Stepwise substitutions in a nanobody against Helicobacter PurS

The target, phosphoribosylformylglycinamidine synthase subunit PurS from an unclassified Helicobacter: MIKVKIEVSTREGILDPEAKAIYTALLHIDDKVASLKKSTVFYIDLDVSCVNEANMKAIALCEELLVNLVIQDYKIEVLS

The starting nanobody: QVQLQESGGGLVQAGGSLRLSCAASGNDSVLLFMGWYRQAPGKERELVASISVTGYPAYADSVKGRFTISRDNAKNTVYLQMNSLKPEDTAVYYCAANQGVTIIYSPGSEEAYNYWGQGTQVTVSS

The site combined a target helix bearing Asn55, Met56, Ile59 and Glu63, a neighbouring strand running from Asp73, and the loop residues Arg11 and Leu69. The nanobody's CDR1 and CDR2 lay against the helix, while CDR3 ran along the strand. Numbering is sequential along each chain rather than by an antibody scheme.

All structures and binding effects here were computed, not measured. Each round placed substitutions in the best nanobody so far, the template, and was compared with it.

Round 1 made Y56G/Y105K. Tyr56 in CDR2 had rested on target Glu63 and Leu69, and Tyr105 in CDR3 on target Leu69 and Tyr74, with a backbone hydrogen bond to the latter. The pair was predicted to impair binding. Gly56 only grazed Glu63, Lys105 lay against target Lys75, and the backbone bonds to target Tyr74 and Ile76 disappeared, suggesting that CDR3 had loosened from the strand.

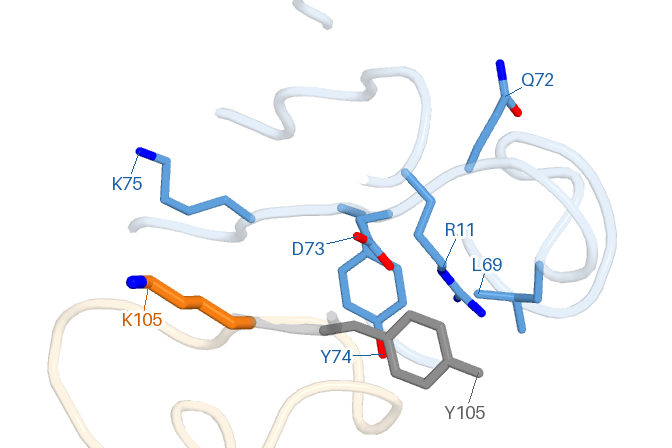
Y105K near target Leu69, Tyr74 and Lys75, with the old side chain gray, the new one orange and target residues blue. The close-ups each come from a single predicted structure, whose polar contacts are dashed; the text goes by what most predictions agree on, which may be fewer bonds.

Round 2 tried L32T/Y105I, replacing the same tyrosine and a CDR1 leucine that touched target Asn55 and Ile59. This was predicted to be harmless but no help, so the template stayed. Thr32 kept only Ile59, and Ile105 scarcely reached the strand. Backbone bonds to target Tyr74 and Ile76 were lost, perhaps offset by a new one between binder Thr102 and target Val78.

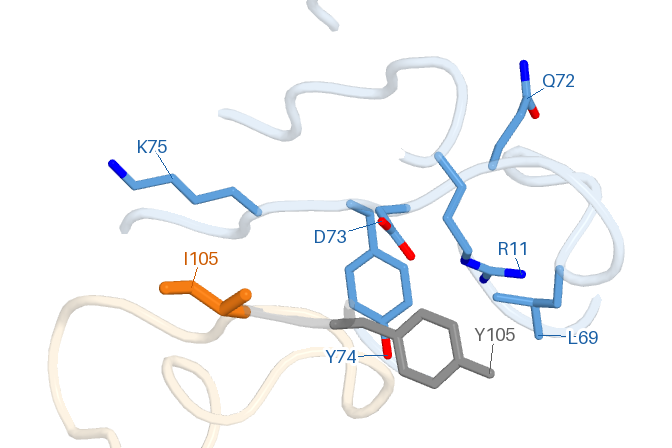
Y105I near target Leu69, Tyr74 and Lys75.

In round 3, I103E/I104V changed adjacent CDR3 residues. Ile103 had packed against target Asn55, Ile59 and Ile76, bonding to the Ile76 backbone, while Ile104 touched target Lys75. Binding was predicted to improve, and this became the template. Glu103 formed a salt bridge with Lys75, despite the like charge of target Glu77 nearby, and Val104 took over the Ile76 bond. Binder Ser106 now made the Tyr74 backbone bond in place of Tyr105. CDR3 had apparently slipped by one residue into a better alignment with the strand.

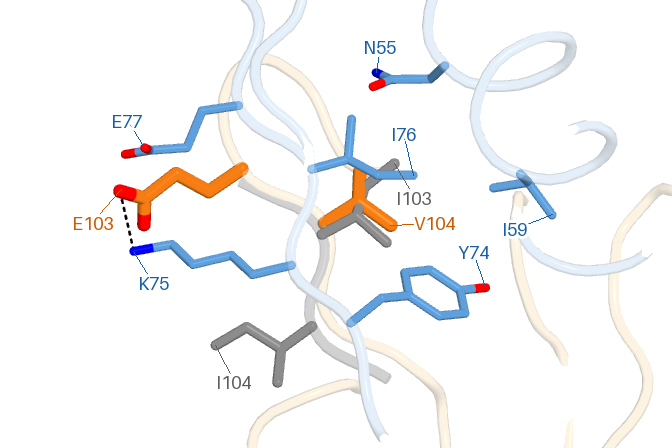
I103E/I104V beside target Asn55, Lys75, Ile76 and Glu77.

Round 4 introduced L32F/S106L. Leu32 sat on target Asn55 and Ile59, and Ser106 hydrogen-bonded to target Asp73 and the Tyr74 backbone. The combination was predicted to be harmful. Phe32 spread further over the helix, but Leu106 merely leaned on Asp73. Leucine has no hydroxyl, and the lost hydrogen bonds probably outweighed any added packing.

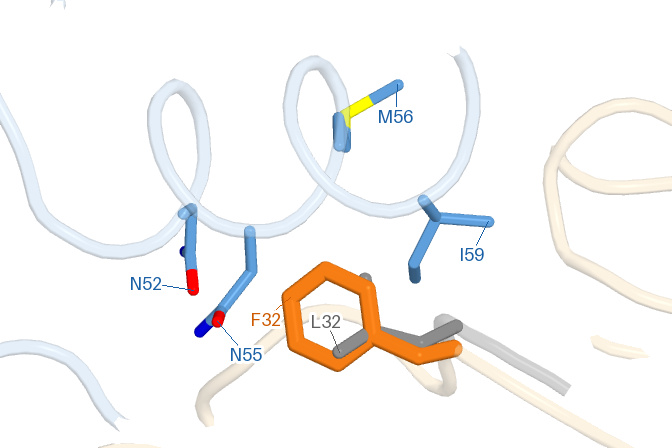
L32F against target Asn52, Asn55, Met56 and Ile59.

Round 5, S52Y/S106W, replaced Ser106 again, along with the CDR2 serine that hydrogen-bonded to target Glu63. A severe impairment of binding was predicted. The complex could not be modelled reliably, so no contacts explain this, though large rings may not fit where the serines sat.

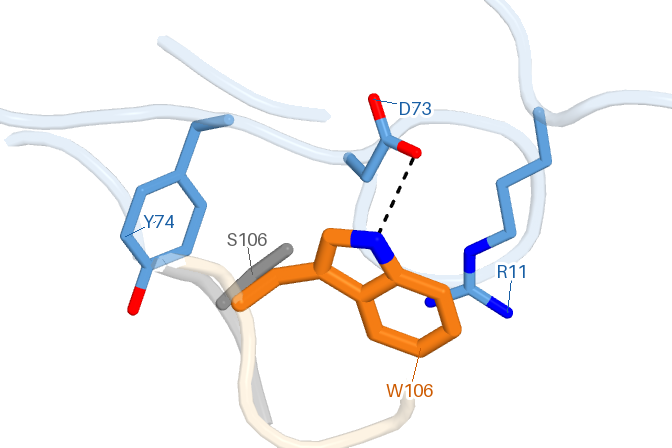
S106W with target Arg11, Asp73 and Tyr74.

Round 6 used Y56G/S106G, removing the ring on target Glu63 and Leu69 and the hydroxyl by target Asp73. This was predicted to be very harmful, and no dependable binding arrangement emerged. With smaller and larger replacements alike faring badly, Ser106 plausibly mattered for its hydrogen bonding, although it was never changed alone.

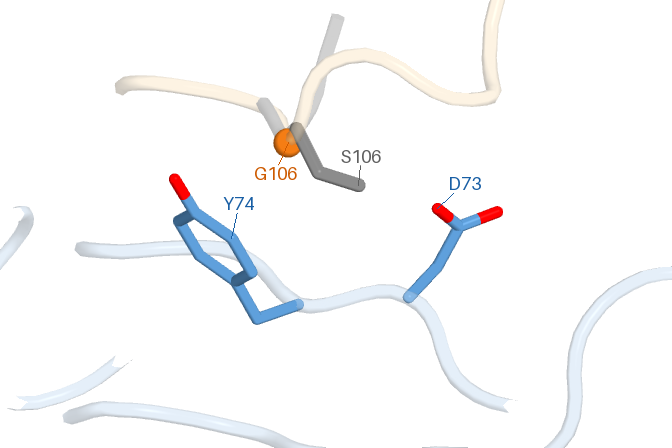
S106G with target Asp73 and Tyr74.

Round 7 combined E103W/V104K/Y105L. Glu103 and Tyr105 had both contacted target Lys75, while Val104 touched target Asn55 and bonded to Ile76. Together they were predicted to impair binding greatly. All the new residues only brushed the strand, and binder Thr102 lost its backbone bond to target Val78. The strand pairing seemed to have come apart.

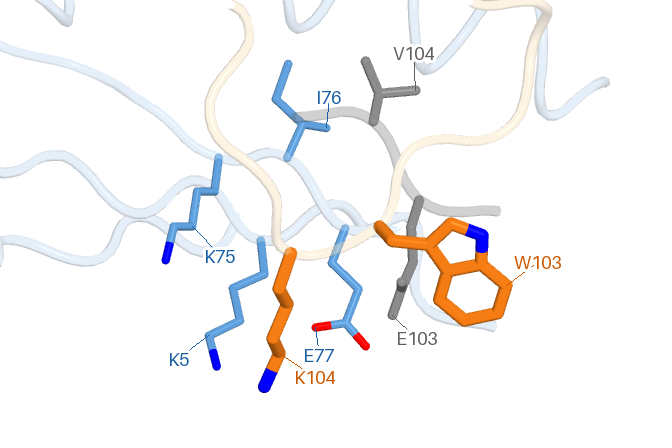
V104K/E103W near target Lys75, Ile76 and Glu77, with the old binder laid onto the new pose.

In round 8, Y105G/P107V replaced the tyrosine on target Lys75 and a proline just within reach of target Tyr74. The predicted harm was large. Gly105 hardly met the target, Val107 made no lasting contact, and binder Glu103 lost its salt bridge. Losing both the ring and the rigid proline may have left CDR3 too flexible.

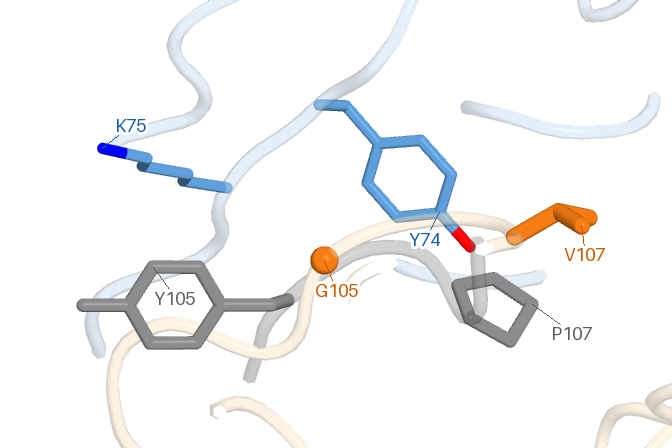
Y105G/P107V near target Tyr74 and Lys75.

Round 9 made Y56G/V101G. Tyr56 still lay on target Glu63 and Leu69, and Val101 in CDR3 hydrogen-bonded through its backbone to target Asn55. The pair was predicted to be helpful and was carried forward. Gly101 kept that bond and Gly56 had no stable contact, so the contacts do not explain the gain; glycine may have eased a strained backbone. Evidently Tyr56 was dispensable here, which points to the partner substitutions in rounds 1 and 6.

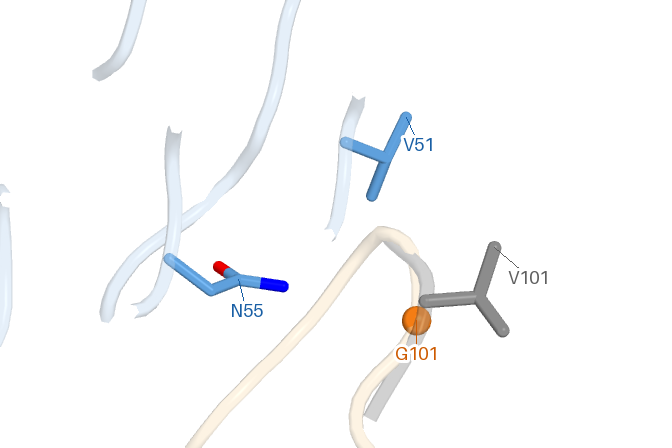
V101G beside target Val51 and Asn55.

Round 10 enlarged neighbouring residues with V104L/Y105W. Val104 had touched target Asn55 and bonded to Ile76, and Tyr105 had rested on target Lys75. Binding was predicted to be impaired. Leu104 kept the bond and added packing on target Ile59 and Ile76, and Trp105 stayed on Lys75, but CDR1 lost contact with target Asn52 and Met56. Extra bulk may have nudged the nanobody away from that end of the helix.

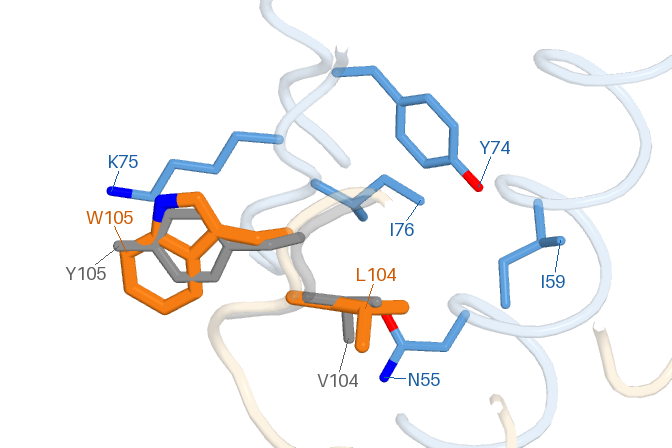
V104L/Y105W among target Asn55, Ile59, Lys75 and Ile76.

Round 11, V30I/V104K, changed Val104 and a CDR1 valine on target Met56. It was predicted to be strongly harmful. Ile30 retained its contact, but Lys104 turned toward target Lys75 and Glu77, and the backbone bonds to target Ile76 and Val78 vanished. A charged side chain probably could not occupy the largely nonpolar space between helix and strand.

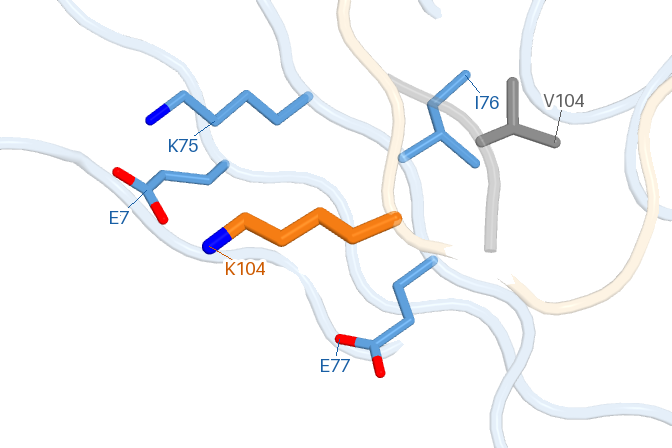
V104K near target Lys75, Ile76 and Glu77, with the old binder laid onto the new pose.

Round 12 applied G100S/G101Y in CDR3, where Gly100 grazed target Asn55 and Gly101 hydrogen-bonded to it. The changes were predicted to impair binding. Ser100 added nothing, and Tyr101 lost the bond while only skimming target Val51, Asn55 and Val78. Valine and glycine had each allowed that bond, so the ring may have been too large.

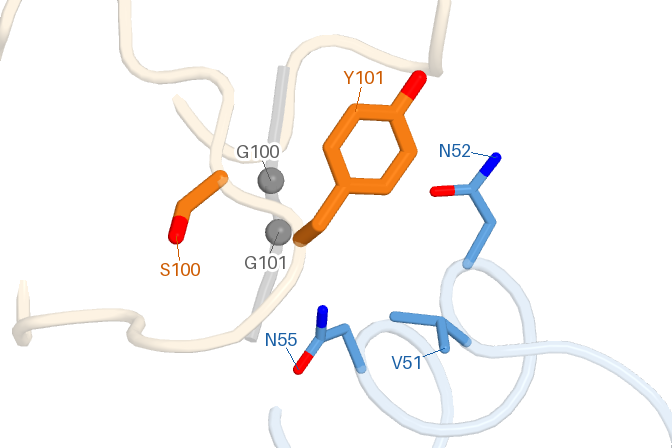
G101Y/G100S near target Val51, Asn52 and Asn55.

In round 13, F33L/E103F replaced a CDR1 ring on target Ile59 and the glutamate paired with target Lys75. Predicted binding was heavily impaired. Leu33 no longer held Ile59, and Phe103 made only glancing contact with the strand. Either loss could have been responsible.

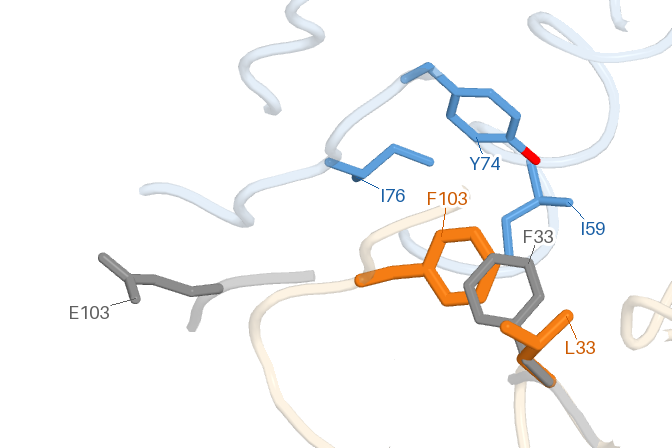
E103F/F33L near target Ile59, Tyr74 and Ile76, with the old binder laid onto the new pose.

Round 14 tried S52G/P107D, altering the serine bonded to target Glu63 and the proline near target Tyr74. This was predicted to be severely harmful. No trustworthy complex was obtained, leaving the cause open, but as in round 5 the Ser52 hydroxyl had been removed.

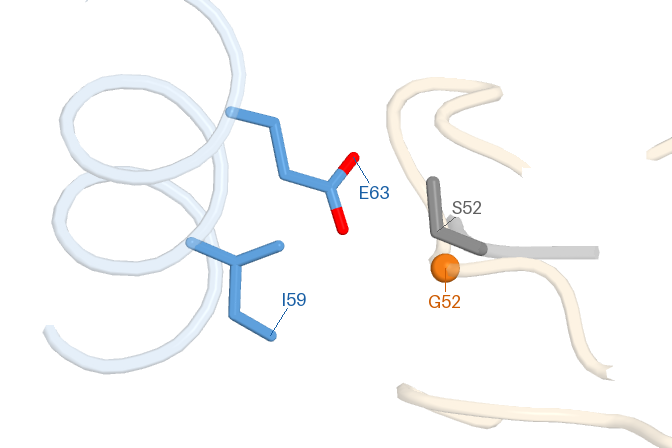
S52G with target Ile59 and Glu63.

Round 15 introduced L32Q/Y105A, at the leucine on target Asn55 and Ile59 and the tyrosine on target Lys75. The pair was predicted to impair binding sharply. Gln32 kept the leucine's contacts, but Ala105 barely reached the strand and binder Glu103 lost its salt bridge. As round 8 also suggested, the ring may have held Lys75 in place in this alignment.

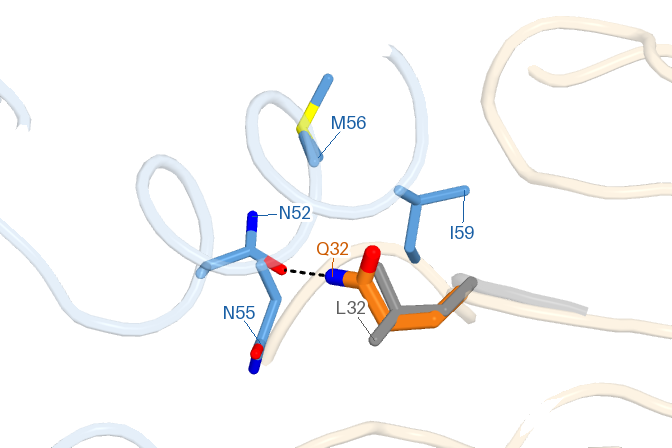
L32Q against target Asn52, Asn55, Met56 and Ile59.

Round 16 made A58V/G108R, in CDR2 and CDR3 respectively; neither original residue had a consistent target contact. The substitutions were predicted to improve binding and joined the template. Val58 packed against target Leu69, while Arg108 hydrogen-bonded to the Leu69 backbone and lay along target Arg11 despite their like charges. Binder Pro107 also settled onto target Tyr74. The gain likely came from widening the interface.

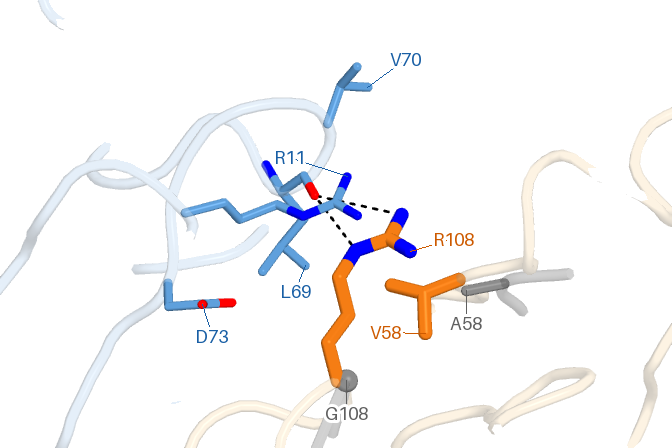
G108R/A58V around target Arg11, Leu69 and Asp73.

Round 17, V58F/P107L, enlarged the residues now on target Leu69 and Tyr74. It was predicted to do great harm. Phe58 lost Leu69, Leu107 touched the target only lightly, and binder Ser106 lost a hydrogen bond to the Tyr74 backbone. A new salt bridge from binder Arg108 to target Asp73 did not compensate, perhaps because this corner suited compact side chains.

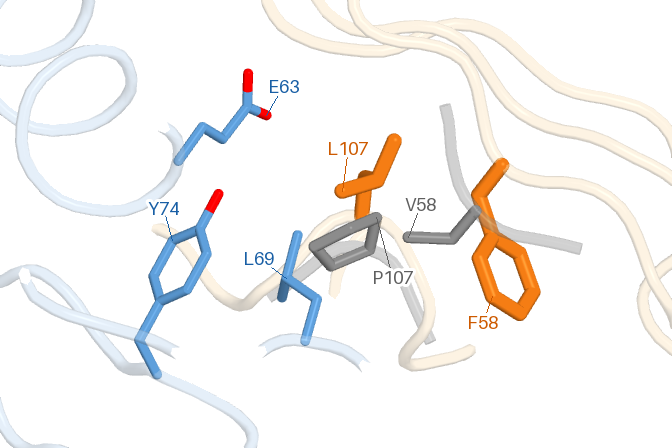
P107L/V58F near target Glu63, Leu69 and Tyr74.

Round 18 combined P57I/T102L/E103I. Pro57 in CDR2 had no regular contact, Thr102 bonded to the target Val78 backbone, and Glu103 paired with target Lys75. The set was predicted to be helpful and became the template. Ile57 stayed clear of the target, while Leu102 kept the backbone bond and added hydrophobic packing on target Val51 and Val78. Ile103 rested on Lys75 without facing target Glu77 with a like charge. Either feature may have helped, and the salt bridge was evidently not essential.

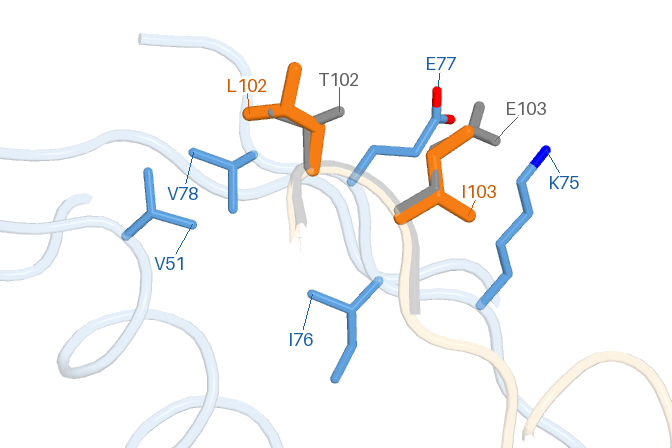
T102L/E103I beside target Val51, Lys75, Glu77 and Val78.

Round 19 tried G56R/R108Y. Gly56 had grazed target Glu63, and Arg108 had touched target Arg11 and bonded to the Leu69 backbone. Binding was predicted to be impaired. Arg56 bonded to the Glu63 backbone and packed on Leu69, apparently displacing binder Val58. Tyr108 stayed on Arg11 but lost the hydrogen bond. These losses seemingly outweighed the new contacts and the relief of charge repulsion.

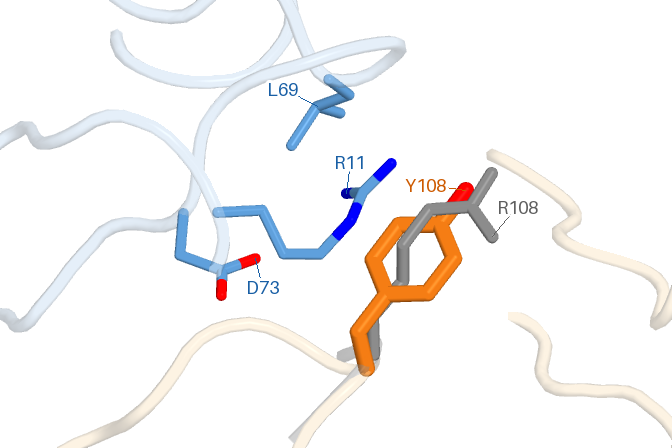
R108Y near target Arg11, Leu69 and Asp73.

The best design was therefore the round 18 template: QVQLQESGGGLVQAGGSLRLSCAASGNDSVLLFMGWYRQAPGKERELVASISVTGGIVYADSVKGRFTISRDNAKNTVYLQMNSLKPEDTAVYYCAANQGGLIVYSPRSEEAYNYWGQGTQVTVSS

It carried Y56G/P57I/A58V/V101G/T102L/I104V/G108R, with position 103 back to isoleucine. Its interface was modelled confidently, and it was predicted to bind far better than the starting nanobody.

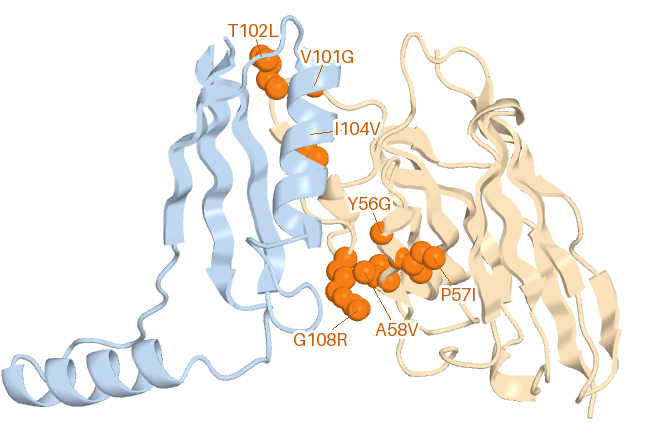
The whole final complex, with the target pale blue, the binder pale orange and side chains that differ from the start as orange spheres.

The predictions favored a CDR3 paired backbone to backbone with the target strand, with binder positions 102, 104 and 106 meeting target Val78, Ile76 and Tyr74. They preferred leucine at 102 to cover target Val51 and Val78, a compact hydrophobic residue at 104, and serine at 106 for target Asp73. Isoleucine or glutamate at 103 and tyrosine at 105 suited target Lys75. Glycine at 101, proline at 107 and arginine at 108 completed the loop.

On the helix, the favored designs kept binder Val30 and Val53 on target Met56, Leu32 and Phe33 on target Ile59, and the hydroxyls of Ser52 and Thr54 on target Glu63, with binder Val58 covering target Leu69. The predictions argued against replacing Ser52, Ser106 or Pro107, against lysine at 104, rings at 58, 101 or 103, and very small residues at 105. Because substitutions always came in groups, these preferences remain inferences, but added packing generally did not pay when it cost hydrogen bonds to the strand.